# Designing a minibinder against UPF0235 protein A3H29_11520

The target was UPF0235 protein A3H29_11520, from unclassified Acidobacteriota.

Target sequence: MLADPAAEMIAPAPGGVLLAVRIVPRAGRSGVAGIRDGALLVRVNAPPVEGAANAELIEVLARLLDVPKRAVTIVAGERSRLKRVRVEGMTVEDVNAKCRMPNAQ

Starting binder: SKEEEVKELVREVDKYWDRIYDLFQELAELQAAGSSGEIREEIERVRAEIRYALSRVEALIRRLSRLAPEDREEIELLKEEMEAYKEELRRRAQ

All structures and outcomes here were computed rather than measured, with each variant judged by comparing predicted interfaces.

## Helix 1 and the target's loops

The first variant combined Q25R with E80L and was a poorer predicted binder than the start. On the binder's helix 1, Gln25 had hydrogen-bonded to the backbone of target Pro48 and Glu50. Arginine lost those bonds and brought a positive charge close to target Arg79, a plausible cost. Position 80 made no steady contact either way, though its edit was not tested separately.

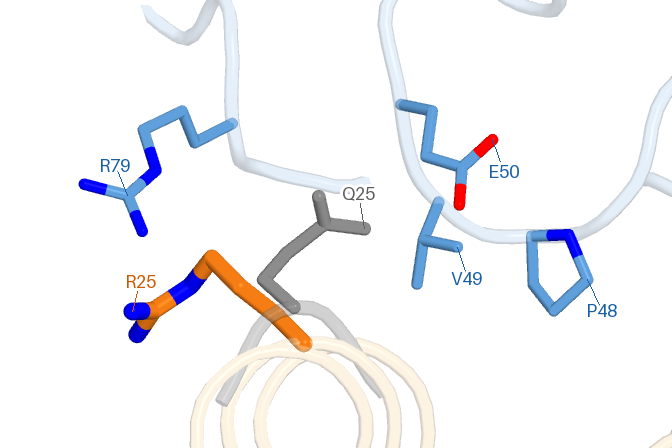
Q25R beside target Pro48, Val49, Glu50 and Arg79, with the old side chain in gray, the new one in orange and target residues in blue. These views use one predicted model apiece and draw its polar contacts as dashes; the text goes by what most predictions agree on, which may be fewer bonds.

Y21M with E29K gave a far poorer predicted binder, which could not be confidently placed on the target. Binder Tyr21 had nestled among target Ile23, Pro25, Pro48 and the loop from Arg79 to Arg81, while binder Glu29 paired with Arg79. Losing the broad ring, reversing the charge, or both could have been responsible.

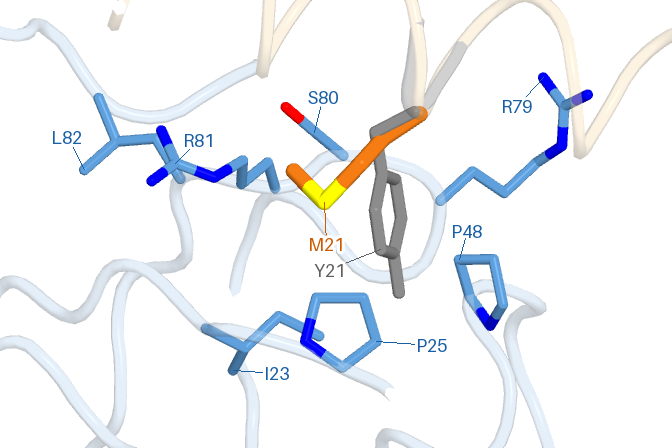
Y21M overlaid on the earlier pose, among target residues including Pro25, Pro48 and Arg81.

## Helix 3 and the target's arginines

R91E alone made a better predicted binder and became the working design. On helix 3, Arg91 had sat near target Arg26, like charge against like. Glutamate turned that likely repulsion into a salt bridge. Binder Glu87 and Glu88 also packed against Arg26, and binder Glu80 gained a bridge to target Arg43.

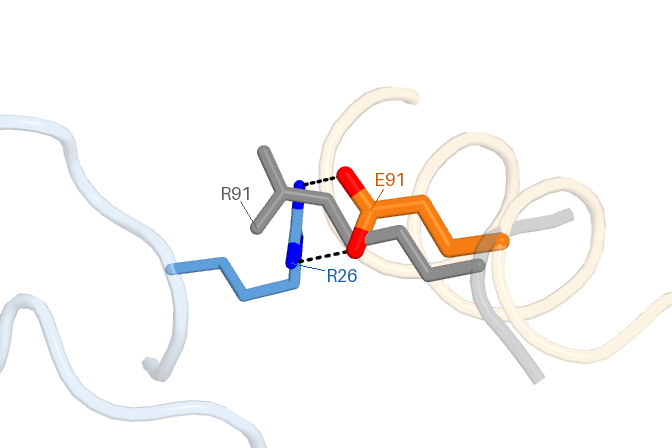
R91E beside target Arg26.

Shortening another helix 3 acid, through E81D, produced a poorer predicted binder. Glu81 had rested on target Val24 and bridged to Arg36 and Arg81, whereas aspartate paired with target Arg43 instead. Binder Arg11, Glu74 and Glu80 lost their salt bridges too. Since the charge was unchanged, reach appeared to matter here.

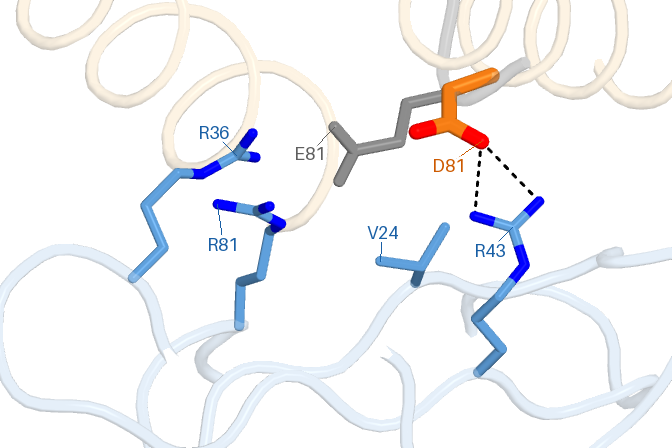
E81D with target Val24, Arg36, Arg43 and Arg81.

With Q25R and E91R together, the variant was a far poorer predicted binder than the working design. Binder Arg25 traded the backbone bonds to target Pro48 and Glu50 for one to Arg79, and Arg91 gave up the bridge to target Arg26. Each edit set an arginine beside a target arginine, so repulsion probably contributed.

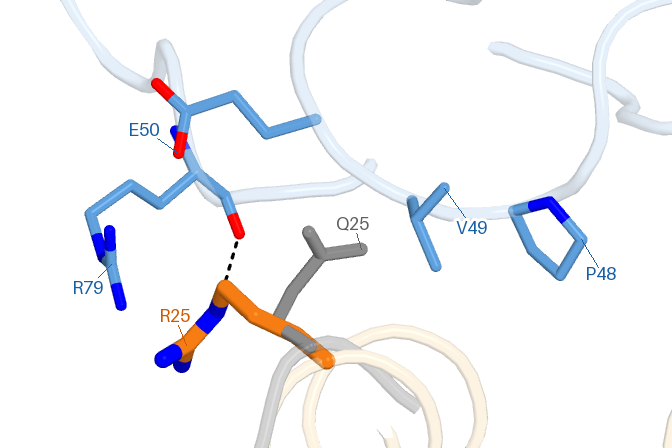
Q25R near target Pro48, Val49, Glu50 and Arg79.

Pairing E88W with E91D also yielded a poorer predicted binder. Binder Asp91 still bridged to target Arg26, but Trp88 could not keep the bridge that Glu88 had made to it. The indole added packing on target Pro47, while binder Tyr85 lost touch with target Pro48 and binder Gln25 lost its bond to target Glu50. The bulky ring may have disturbed the fit, though the shorter acid could share the blame.

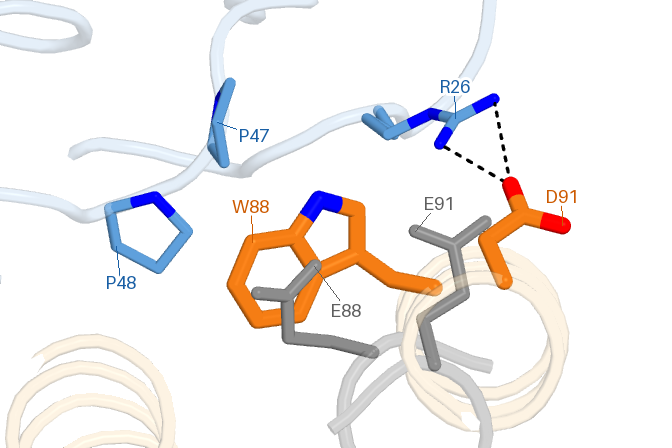
E88W and E91D with target Arg26, Pro47 and Pro48.

E73Y left predicted binding about the same and was not kept. Neither glutamate nor tyrosine at this helix 3 position touched the target steadily, which fitted the indifferent result.

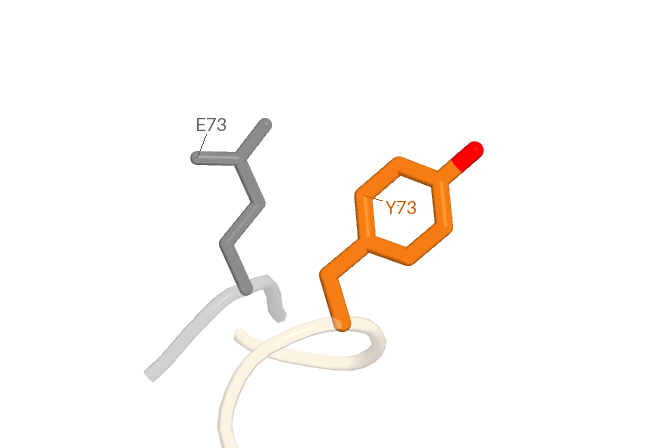
E73Y, with no target residue close enough to draw.

## Around target Arg79, Pro25 and Pro48

The variant carrying E29D and D71Y was a better predicted binder and took over as the working design. Binder Asp29 preserved the salt bridge to target Arg79, and neighboring Ala28 came to rest on target Val49. Position 71, in a binder loop, had no steady contact before or after. The shorter acid may have let helix 1 settle closer, but the contacts did not establish which edit helped.

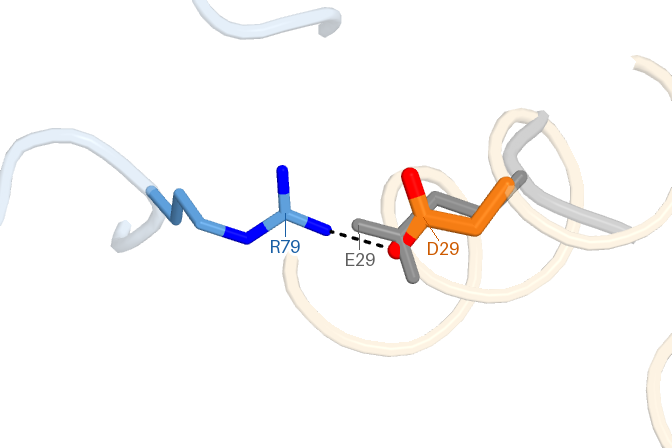
E29D beside target Arg79.

Y21E, on its own, made a far poorer predicted binder, with no reliable docking arrangement. Tyr21 had been packing on target Pro25, Pro48, Arg79, Ser80 and Arg81. An acid might seem suited to those arginines, but this site apparently needed a broad ring to lie against the prolines and arginine stems, a reading consistent with the earlier methionine variant.

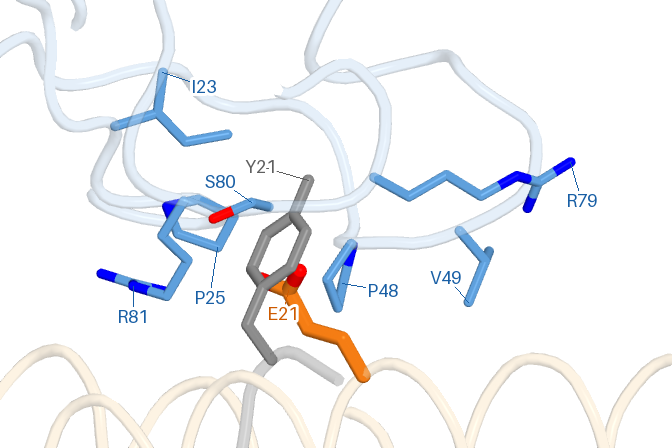
Y21E among target residues including Pro25, Pro48, Arg79 and Arg81.

A poorer predicted binder came from R11K with E88F. Binder Lys11 only grazed target Asp37, where arginine had formed a salt bridge. Binder Phe88 packed on target Pro25, Pro47 and Pro48 but left Arg26. Binder Glu87 and Glu91 also lost that arginine, although Glu80 picked it up. As with tryptophan, extra proline contact did not seem to repay the accompanying losses.

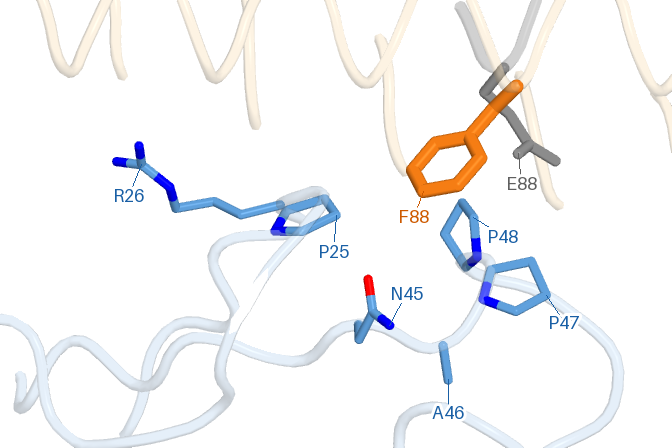
E88F near target Pro25, Arg26, Pro47 and Pro48.

Combining Y85V and E91K gave a far poorer predicted binder whose position on the target was uncertain. Binder Tyr85 had covered target Pro25 and Pro48, which the small valine would struggle to do, and lysine put a positive charge where Glu91 had paired with target Arg26. Either change could account for the result.

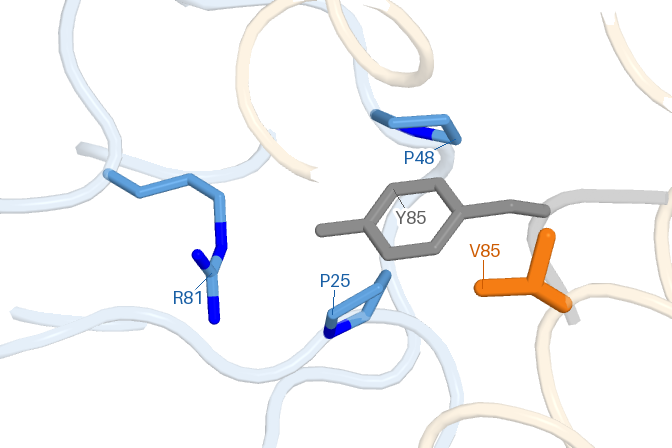
Y85V with target Pro25, Pro48 and Arg81.

## Target Arg81 and the flanking helices

D18Q with E81F was a far poorer predicted binder too, and no trustworthy pose emerged. Binder Asp18 had bridged to target Arg22 and Arg81, and binder Glu81 to target Arg36 and Arg81. Neutralizing both probably left this positive patch short of partners.

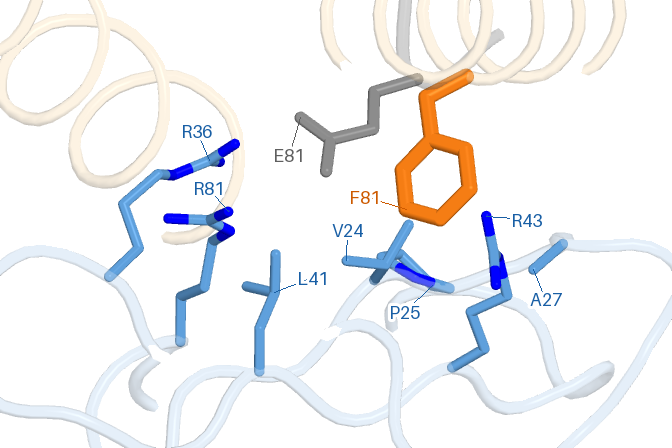
E81F overlaid on the earlier pose, near target residues including Val24, Arg36 and Arg81.

E81I and E91R together resulted in a far poorer predicted binder. Binder Ile81 kept the packing on target Val24 but had no charge to offer Arg36 or Arg81, while binder Arg91 again faced the like charge of target Arg26. Together with the aspartate result, this suggested that position 81 needed both length and negative charge, although the reversal at 91 clouded the comparison.

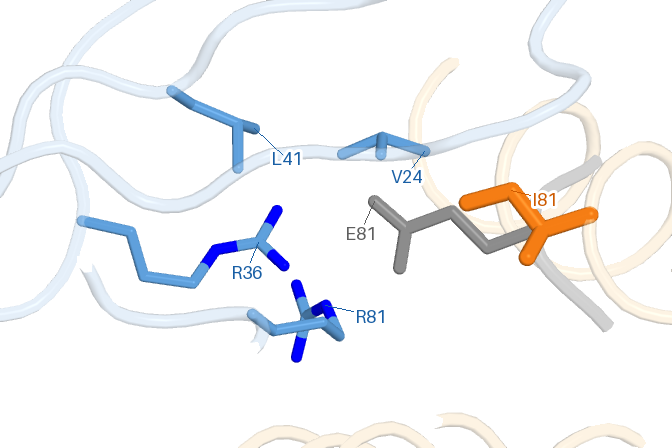
E81I with target Val24, Arg36, Leu41 and Arg81.

After E8G, predicted binding was essentially unchanged, and the working design stayed as it was. This helix 1 position had no lasting target contact with either residue. Glycine can destabilize a helix, but no such cost showed at the interface.

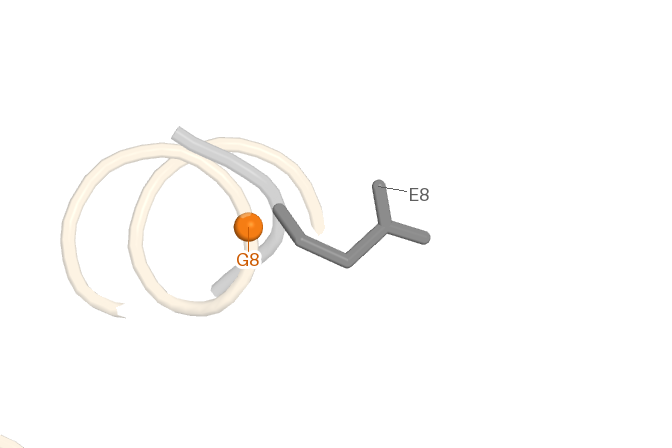
E8G, with no target residue near enough to show.

W17F with Q25N produced a better predicted binder, and both edits entered the working design. Binder Phe17 packed on target Arg81 as tryptophan had. Binder Asn25 kept the backbone hydrogen bond to target Glu50 and exchanged the one to Pro48 for one to Arg79, giving up contact with Val49. Unlike arginine, a short neutral amide could link these loops without adding positive charge. That may explain the gain, though the smaller ring at 17 could also have helped.

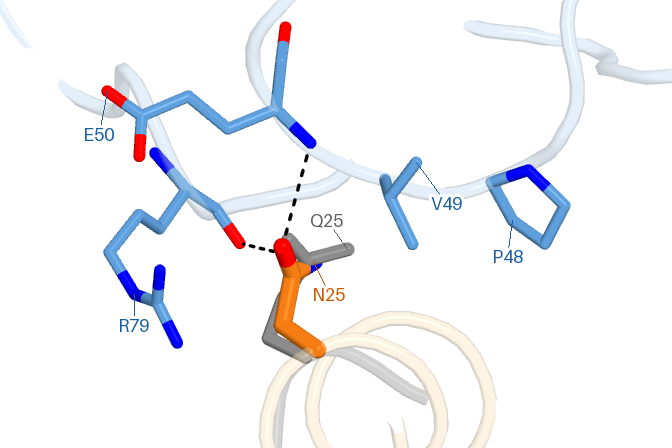
Q25N with target Pro48, Val49, Glu50 and Arg79.

Introducing D18Y and E91Y led to a far poorer predicted binder. Binder Tyr18 hydrogen-bonded to target Arg22 and packed on Arg81 and Leu82, but lacked the aspartate's salt bridges. Binder Tyr91 scarcely reached target Arg26. Binder Asp14 gained a bridge to Arg22, while binder Arg11 lost its bridge to target Asp37. The rings seemed a poor substitute for charge at one or both sites.

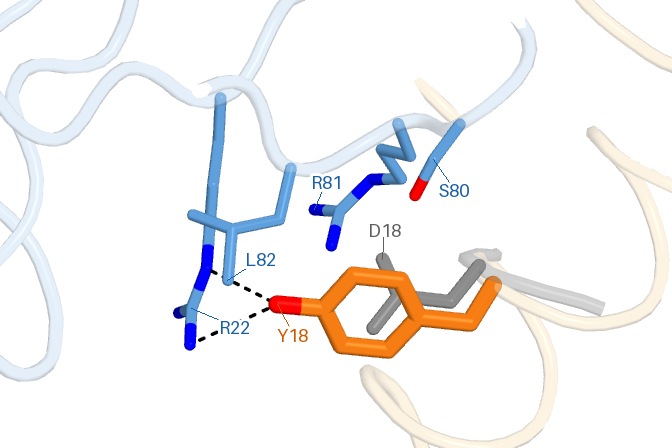
D18Y with target Arg22, Ser80, Arg81 and Leu82.

## The whole interface

The best design carried W17F, Q25N, E29D, D71Y and R91E. It was a far better predicted binder than the start, with a confidently modelled interface.

Final binder: SKEEEVKELVREVDKYFDRIYDLFNELADLQAAGSSGEIREEIERVRAEIRYALSRVEALIRRLSRLAPEYREEIELLKEEMEAYKEELRERAQ

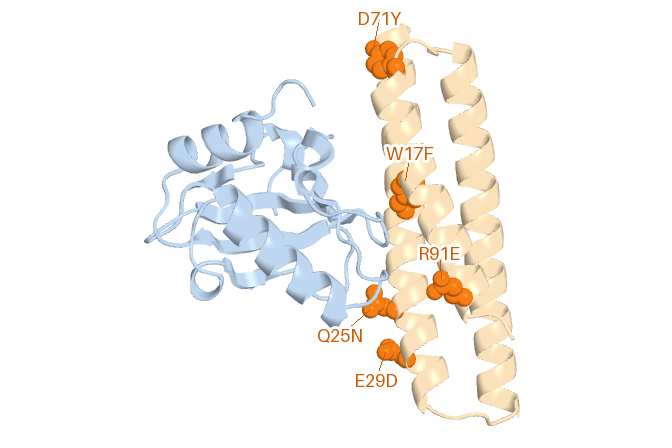
The final complex, with the target in pale blue, the binder in pale orange and side chains that differ from the start as orange spheres.

Against this arginine-rich surface, the predictions favored an aromatic center surrounded by acids. Binder Tyr21 was the clearest anchor, lying against target Pro25, Pro48 and the loop from Arg79 to Arg81. Binder Phe24 and Tyr85 added cover on the prolines, and Phe17 lay on target Arg81. At binder position 25, the best design had a short neutral amide bonding to the target backbone.

Among the binder's acids, the best-supported choices were Glu91 facing target Arg26 and the full-length Glu81 reaching target Arg81. The favored arrangement also paired binder Asp14 with target Arg36 and Arg81, Asp18 with Arg22 and Arg81, Asp29 with Arg79, and Glu88 with Arg26. Binder Arg11 supplied the opposite charge for target Asp37.

The predictions argued against an acid at binder position 21, a shorter acid at 81 and arginine at 91. On evidence from paired edits only, they also disfavored positive charge at 25 or 29, a small side chain at 85, and neutral or aromatic replacements for the acids at 18, 81, 88 and 91. The edits at positions 8 and 73, away from the target, made little predicted difference.